# Reading an antibody interface with a bacterial monooxygenase

The target is an antibiotic biosynthesis monooxygenase from an Actinomycetes bacterium. Its site is a largely helical surface, with contributions from loops and a strand.

Target sequence: MTIVIRGTLPVRADKRDEAIAAFIAVSEGSESEAGCQVYRFSEDVREPNTFIITEHWDDEAALGGHFQTAHMAAFTSIVGDLLAGAPDVVKYQVSSFGPLHG

Starting antibody Fv: VH: EVQLVQSGAEVKKPGSSVKVSCKASGYSSSGHALSWVRQAPGQGLEWMGEILPIFRAVYYAQKFQGRVTITADESTSTAYMELSSLRSEDTAVYYCARIDNETLTFAYWGQGTLVTVSS VL: NFMLTQPHSVSESPGKTVTISCTRSSGSIGSQDVQWYQQRPGSAPTTVIYRDDERPSGVPDRFSGSIDSSSNSASLTISGLKTEDEADYYCQSIDDDPSYIVFGGGTKLTVL

Predicted structure:
Amino acid sequence: MTIVIRGTLPVRADKRDEAIAAFIAVSEGSESEAGCQVYRFSEDVREPNTFIITEHWDDEAALGGHFQTAHMAAFTSIVGDLLAGAPDVVKYQVSSFGPLHG
Amino acid sequence: EVQLVQSGAEVKKPGSSVKVSCKASGYSSSGHALSWVRQAPGQGLEWMGEILPIFRAVYYAQKFQGRVTITADESTSTAYMELSSLRSEDTAVYYCARIDNETLTFAYWGQGTLVTVSS
Amino acid sequence: NFMLTQPHSVSESPGKTVTISCTRSSGSIGSQDVQWYQQRPGSAPTTVIYRDDERPSGVPDRFSGSIDSSSNSASLTISGLKTEDEADYYCQSIDDDPSYIVFGGGTKLTVL
Repeated sequence: MTIVIRGTLPVRADKRDEAIAAFIAVSEGSESEAGCQVYRFSEDVREPNTFIITEHWDDEAALGGHFQTAHMAAFTSIVGDLLAGAPDVVKYQVSSFGPLHG
Repeated sequence: EVQLVQSGAEVKKPGSSVKVSCKASGYSSSGHALSWVRQAPGQGLEWMGEILPIFRAVYYAQKFQGRVTITADESTSTAYMELSSLRSEDTAVYYCARIDNETLTFAYWGQGTLVTVSS
Repeated sequence: NFMLTQPHSVSESPGKTVTISCTRSSGSIGSQDVQWYQQRPGSAPTTVIYRDDERPSGVPDRFSGSIDSSSNSASLTISGLKTEDEADYYCQSIDDDPSYIVFGGGTKLTVL
């Protein structure tokens, strides 16, 4: 069952460039993982420095493996110093997905 | 120095639940994964699951799925493991252990909490 | 999905060398890093080897780790054995599918 993650990360204005570099690095590592379908950071157009992570994983096992990677550990060791507040991360278990009109 | 201090020993009846706490002190960060590992008398180590507190991300070993709940309270630097529907086979020492993000090893362990399940 | 099998016990005299094996039942031992932990009676485990062959600060260089792909196993080698090395030793790796922590069954080392 596909797992979708949506997270909101408020980034400190003075740490924006560092945060974007960290997001790129963890995304490159995560996209190389077996079972990673989507791993994308975007920025909220109404709230500057608020970033949205969208992740699609093949299943719970793939997501669990993600938490055991060196690139994830490197990211989590520094991300707390980059944030202006607590992240908000939710998980969806998806029974089906496809094109909007399919 | 990172220290993990666990709650005290417990004696429980079959069918009940136990909740073990693990309080962190020192320079630990919420970006480090915290695992729960148990050890039955005379037996080896058995991984139960983990939490990454900064994202409240939790992952459970399949054997314990549905019976174990791992949580964290960042305001008190305390993690919890609750095991329900206890049986005699759940008699064990329960450890919390923290991953060191540089080595990806369990570098820090709590002192252990003995949970005895008997009628 | 896999098991890590260790001998139940090993023994050797002070000053000698002992090797403790850790055999992976399926998939390649080399696909994930192997860690080794020492546990003395009544105490929590401590790390003696990580990433197959690296020592944490404070662990003597007489502790070493290795991988043998032909036997699909990892090994912990302790040279110059001391009585203080008497403990239980566990190997540990990560299951690729599903991804979770796997410990070996443990080996009791006796130093006679």

Every structure and binding outcome here is a computer prediction, and none is a laboratory measurement. Numbering runs sequentially along each chain. Antibody residues are marked heavy or light, and each variant is built on and compared with the current lead, the best design so far.

## The heavy-chain loops

Heavy A107, in CDR-H3, makes no consistent contact with the target. What does heavy A107G do to the strength of the complex?

Prediction: It weakens the complex, so alanine stays. The variant cannot be placed reliably on the target. No lost contact explains this, though a flexible glycine may loosen the base of the loop.

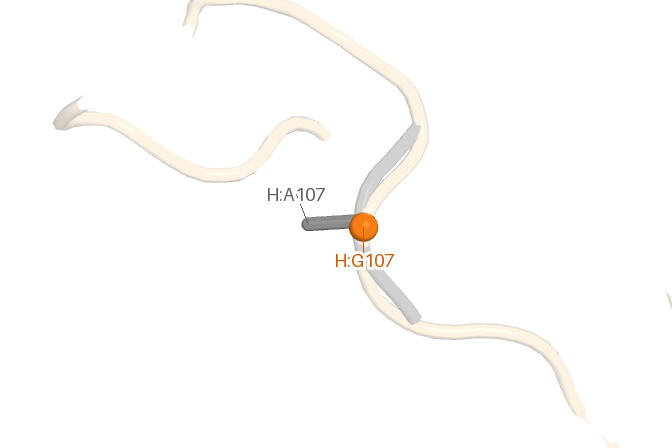
Heavy A107G is overlaid on the earlier pose, with the old residue gray and the new one orange; target residues, blue in other close-ups, are too distant to appear. Only one of the repeated predictions is pictured each time, with dashes for its possible hydrogen bonds; the text counts only contacts that most of the models share.

Heavy L52, in CDR-H2, rests against target T76. Does heavy L52P make a better or a worse binder?

Prediction: A worse binder, and leucine is kept. The bound arrangement becomes uncertain. Proline has less reach and restricts the backbone, which may distort the loop.

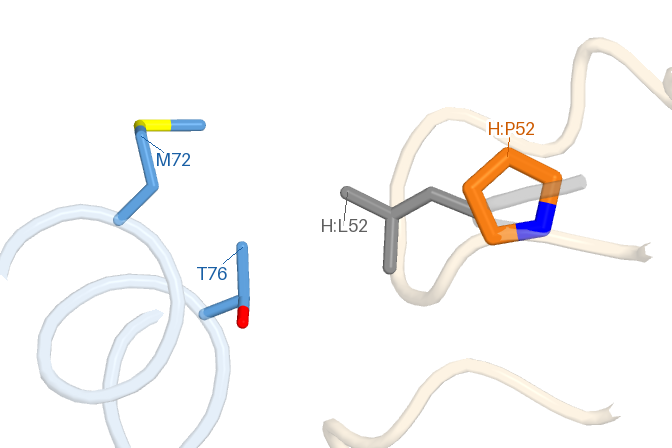
Heavy L52P is shown with target M72 and T76.

Heavy A33, in CDR-H1, has no lasting contact with the target. How would you characterise the binding outcome of heavy A33L?

Prediction: Greatly improved binding, and this variant becomes the current lead. Leucine grazes target F67, while heavy N101 gains a hydrogen bond to target S77. The direct contact is small for so large an effect, so leucine may also fill space that steadies the neighbouring loops.

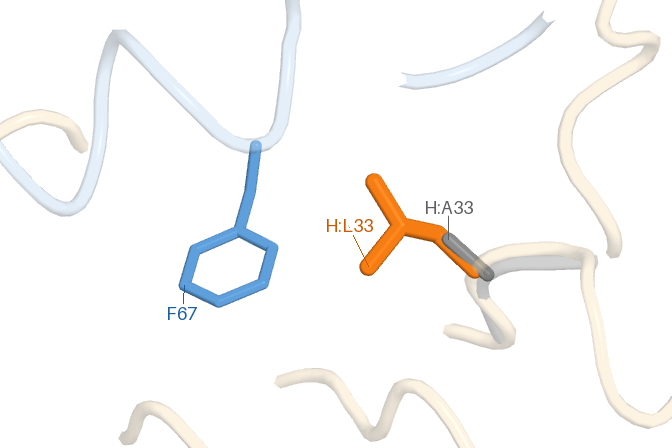
Heavy A33L is shown with target F67.

## Around target Q68

Heavy V58 has no regular target partner, while light I101, in CDR-L3, brushes target Q68. Would heavy V58T/light I101K strengthen the binder's grip?

Prediction: Yes, it strengthens binding, and both replacements are carried forward. Light K101 hydrogen-bonds to target Q68, heavy T58 remains unengaged, and heavy Y59 gains contact with target F67. Lysine can donate a hydrogen bond to glutamine where isoleucine cannot, which is a plausible reason, but neither replacement is tested alone.

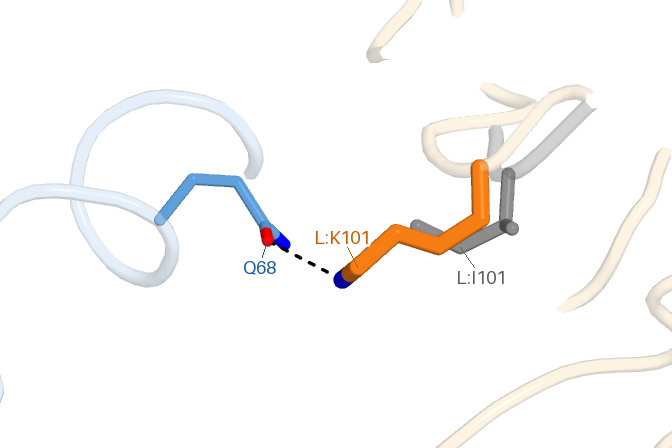
Light I101K is shown with target Q68.

## Where CDR-H2 and CDR-H3 meet the target

Heavy N101 lies against target A73 and hydrogen-bonds to its backbone and to target S77. Does the heavy N101F variant lose affinity?

Prediction: Yes, a great deal is lost, so asparagine stays. Phenylalanine lies across target A73, A74 and S77, and new packing appears elsewhere, but both hydrogen bonds disappear. Added nonpolar contact seems a poor substitute for them.

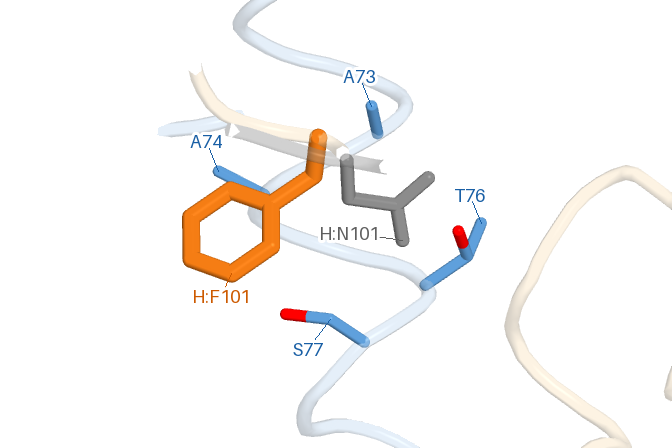
Heavy N101F is shown with target A73, A74, T76 and S77.

In CDR-H2, heavy I54 skims target V79, G80 and P87, while heavy Y59 rests on target G64 and F67. What does heavy I54Y/Y59Q do to the strength of the complex?

Prediction: It weakens the complex severely, and neither replacement is kept. Heavy Y54 presses against target V79, G80, L83 and P87, but heavy Q59 only just reaches target G64 and Q68. Losing the ring at heavy 59 may outweigh the new packing, or the bulkier heavy 54 may strain the fit. The pair leaves this unresolved.

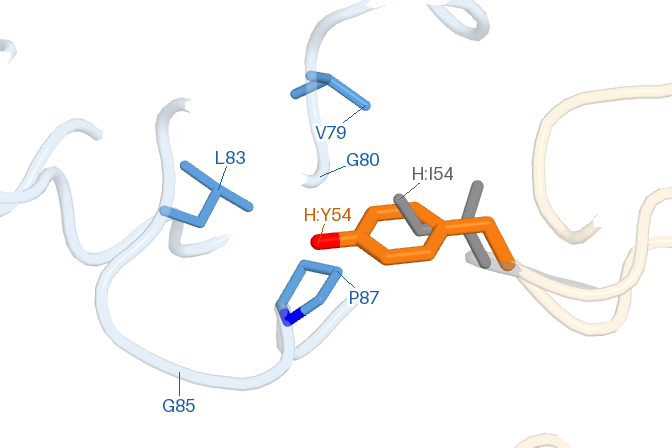
Heavy I54Y is shown with target V79, G80, L83, G85 and P87.

In the current lead, heavy L52 sits against target F67. Does heavy L52Y make a better or a worse binder?

Prediction: A much worse binder, so leucine remains. Tyrosine contacts target F67, M72 and T76 and hydrogen-bonds to the F67 backbone. These contacts do not explain the decline, though the ring may be too large to fit without strain.

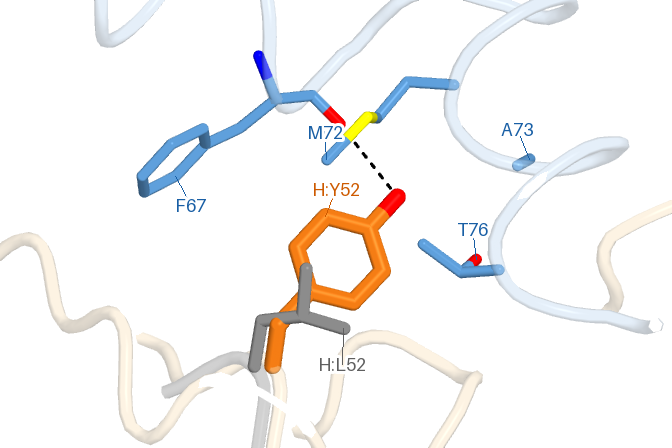
Heavy L52Y is shown with target F67, M72, A73 and T76.

Heavy N101 offers a compact amide to target S77 and the backbone of target A73. How would you characterise the binding outcome of heavy N101R?

Prediction: Sharply impaired binding, and the current lead stands. Arginine touches both target residues but hydrogen-bonds to neither. Polarity alone appears insufficient, probably because the long side chain carries its polar end past these partners.

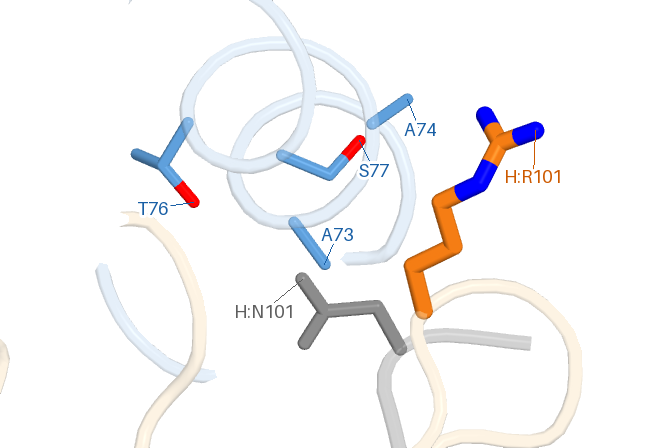
Heavy N101R is shown with target A73, A74, T76 and S77.

## Along CDR-L3

Light Y100 makes no sustained contact with the target. Would light Y100S strengthen the grip?

Prediction: No, binding stays roughly where it is, and tyrosine is retained. Serine is likewise unengaged. Light D97 now meets target A61 and light S99 gains a hydrogen bond to target Q68, without a clear benefit.

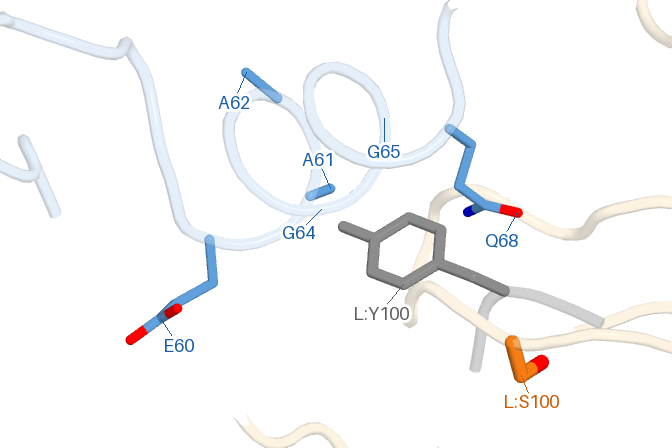
Light Y100S is shown with target residues including E60, A61 and Q68.

The same unengaged tyrosine can be exchanged for a positively charged residue. Does the light Y100R variant lose affinity?

Prediction: No, affinity is about preserved, and the current lead is unchanged. Arginine brushes target Q68, and light D97 again meets target A61. Since such different side chains perform alike, this position probably contributes little directly.

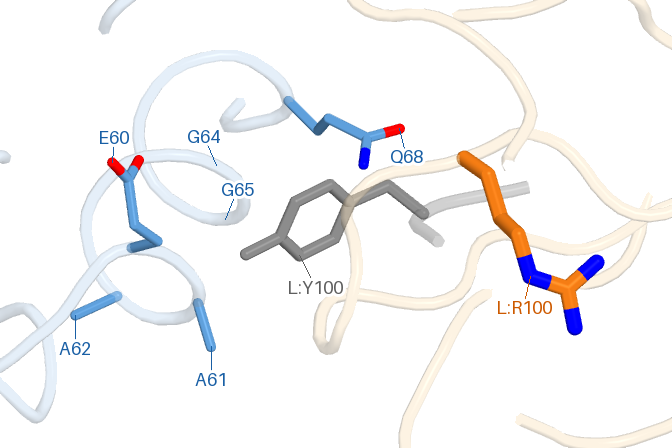
Light Y100R is shown with target residues including E60, A61 and Q68.

Light D96 also lacks a steady partner on the target. What does light D96E do to the strength of the complex?

Prediction: Nothing notable, so aspartate stays. Glutamate keeps the negative charge and reaches just far enough to graze target A61, apparently too lightly to matter.

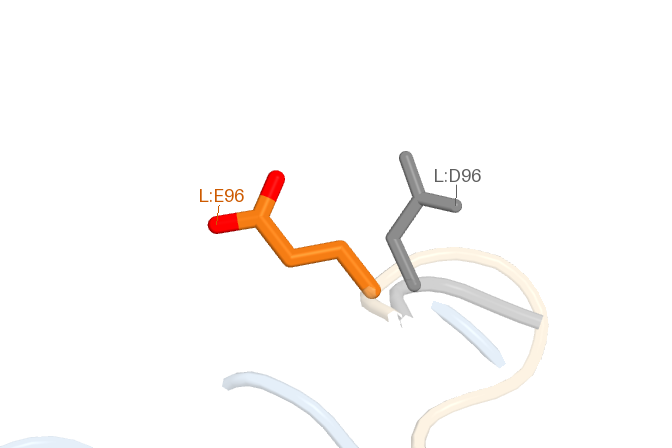
Light D96E is shown with no target residue near enough to draw.

Light P98 does not consistently touch the target. Does light P98T make a better or a worse binder?

Prediction: A better binder, which becomes the current lead. Threonine only skims target A61, but contacts shift elsewhere. Heavy L33 settles against target F67 and Q68, and heavy Y59 exchanges target F67 for E60. Target Q68 loses its hydrogen bond with heavy E50 and its packing with light I94. Releasing proline's backbone constraint may let the interface seat differently.

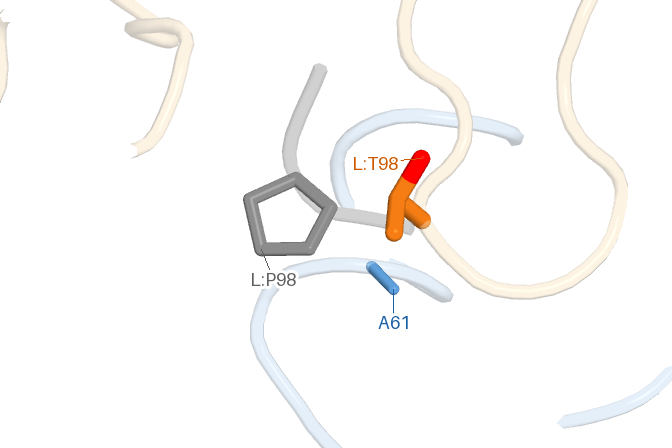
Light P98T is shown with target A61.

Light S99 now rests on target G64, hydrogen-bonds to the backbones of target A61 and G65, and bonds through its own backbone to target Q68. How would you characterise the binding outcome of light S99Q?

Prediction: Essentially unchanged binding, and serine is kept. Glutamine gives up the bonds to the target backbone but lies against target G65, keeps the bond to target Q68 and adds another to it. The gains and losses may balance.

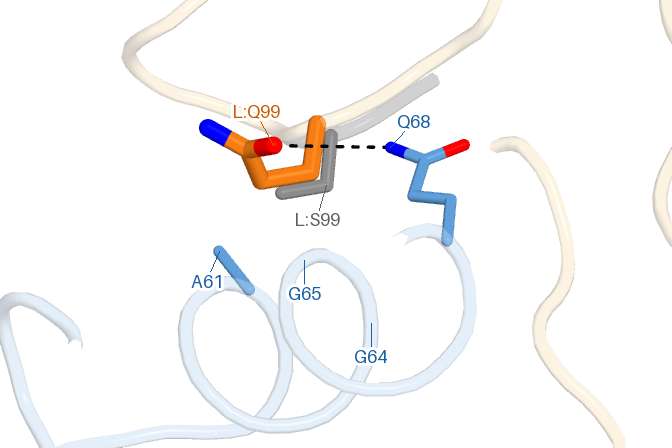
Light S99Q is shown with target A61, G64, G65 and Q68.

## Polar contacts and the hydrophobic patch

Heavy N101 hydrogen-bonds to target A73 and S77, and light K101 to target Q68. Would heavy N101P/light K101P strengthen the grip?

Prediction: No, it weakens the grip greatly, and the pair is dropped. Heavy P101 still meets target A73 and light P101 grazes target Q68, but their hydrogen bonds are gone. Heavy L33 also loses its packing against target F67 and Q68. Proline cannot donate hydrogen bonds and may reshape both loops, though each replacement's share is unknown.

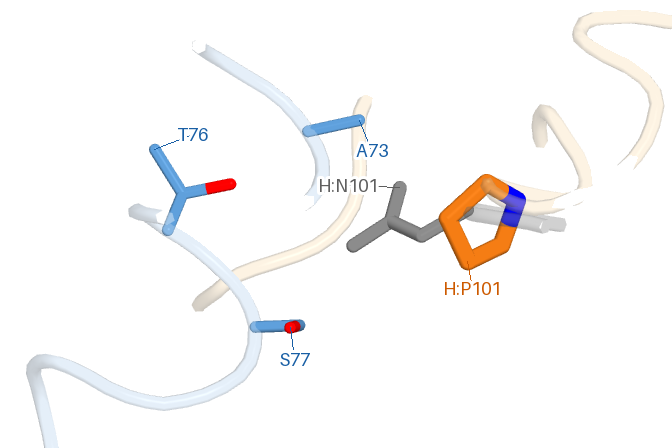
Heavy N101P is shown with target A73, T76 and S77.

Heavy F55 covers the hydrophobic patch of target F75, P87 and V89, while light S99 hydrogen-bonds to target A61, G65 and Q68. Does the heavy F55T/light S99F variant lose affinity?

Prediction: Yes, the loss is large, and the current lead stands. Heavy T55 retains only target V89, and light F99 lies on target G64 and G65 without hydrogen bonding. Heavy E50 regains its bond to target Q68, but this does not compensate. Both reduced hydrophobic cover and lost polar contacts may contribute.

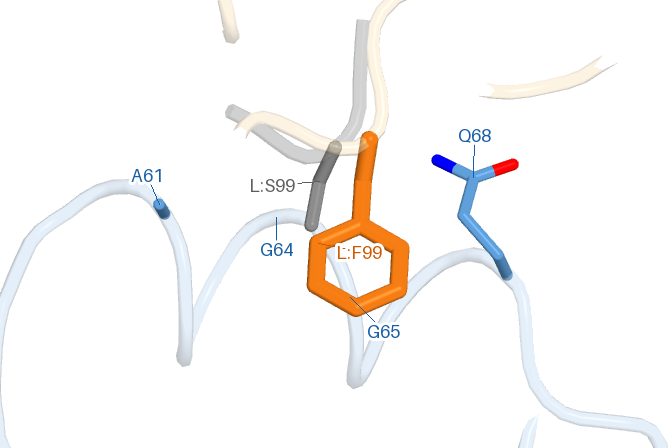
Light S99F is shown with target A61, G64, G65 and Q68.

## The CDR-H2 face

Heavy L52 contacts target F67, and heavy F55 contacts target F75, P87 and V89. What does heavy L52G/F55D do to the strength of the complex?

Prediction: It weakens the complex drastically, so both original residues remain. No dependable bound arrangement emerges. Glycine removes a nonpolar side chain and aspartate brings charge to a greasy patch, so either or both could be responsible.

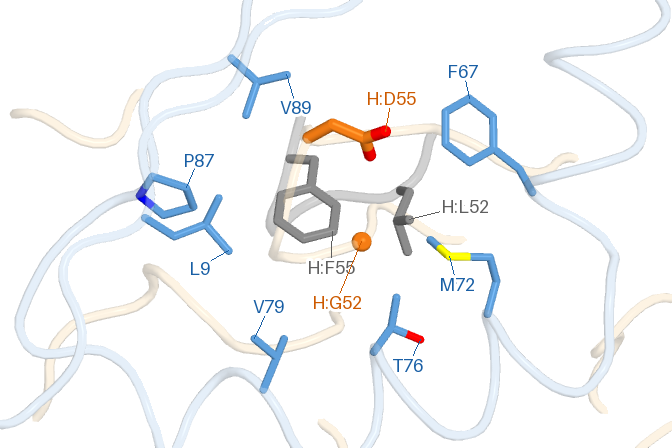
Heavy L52G/F55D is shown with target residues including F67, M72, P87 and V89.

Heavy Y59 lies against target E60 and G64. Does heavy Y59N make a better or a worse binder?

Prediction: A worse binder, and tyrosine stays. Asparagine holds no steady contact, heavy L33 loses its packing, and light S99 shifts a hydrogen bond from target A61 to G64. A broad ring probably suits the exposed helix surface at a glycine better than a short amide does.

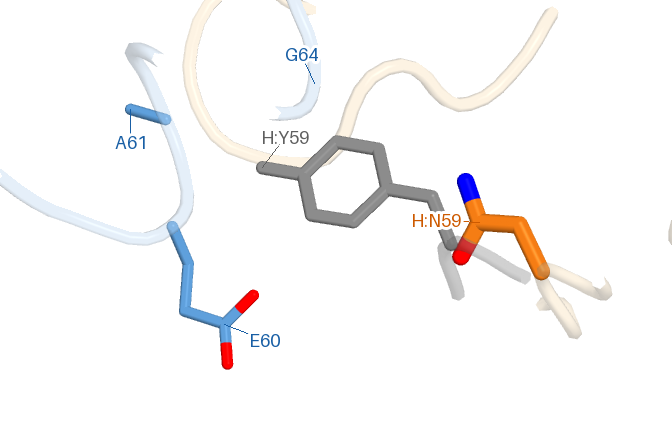
Heavy Y59N is shown with target E60, A61 and G64.

## What this target wants

The best design overall carries heavy A33L/V58T and light P98T/I101K. It is predicted to bind far better than the start, and its interface is modelled with confidence.

Its sequences: VH: EVQLVQSGAEVKKPGSSVKVSCKASGYSSSGHLLSWVRQAPGQGLEWMGEILPIFRATYYAQKFQGRVTITADESTSTAYMELSSLRSEDTAVYYCARIDNETLTFAYWGQGTLVTVSS VL: NFMLTQPHSVSESPGKTVTISCTRSSGSIGSQDVQWYQQRPGSAPTTVIYRDDERPSGVPDRFSGSIDSSSNSASLTISGLKTEDEADYYCQSIDDDTSYKVFGGGTKLTVL

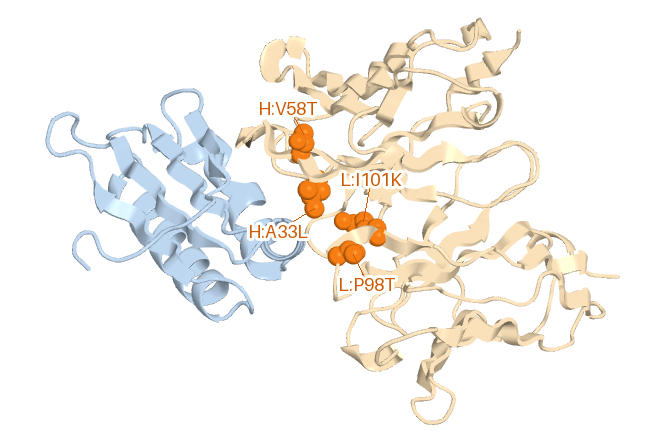
The whole final complex shows the target in pale blue, the binder in pale orange and the side chains that differ from the start as orange spheres.

The predictions favor nonpolar packing from the heavy chain: leucines at heavy 33 and 52 against target F67, and tyrosine at heavy 59 over target E60 and G64. They also favor keeping heavy F55 on target F75, P87 and V89, although it is changed only in pairs.

Around this packing, they favor well-placed hydrogen bonds: asparagine at heavy 101 for target A73 and S77, serine or glutamine at light 99, and probably lysine at light 101 for target Q68. Threonine is preferred to proline at light 98, while light 96 and 100 tolerate the replacements tried.

The predictions argue against proline or tyrosine at heavy 52, glycine at heavy 107, small polar residues in place of the CDR-H2 rings, and any trade of heavy N101's hydrogen bonds for bulk. On this surface, more contact does not by itself mean better predicted binding.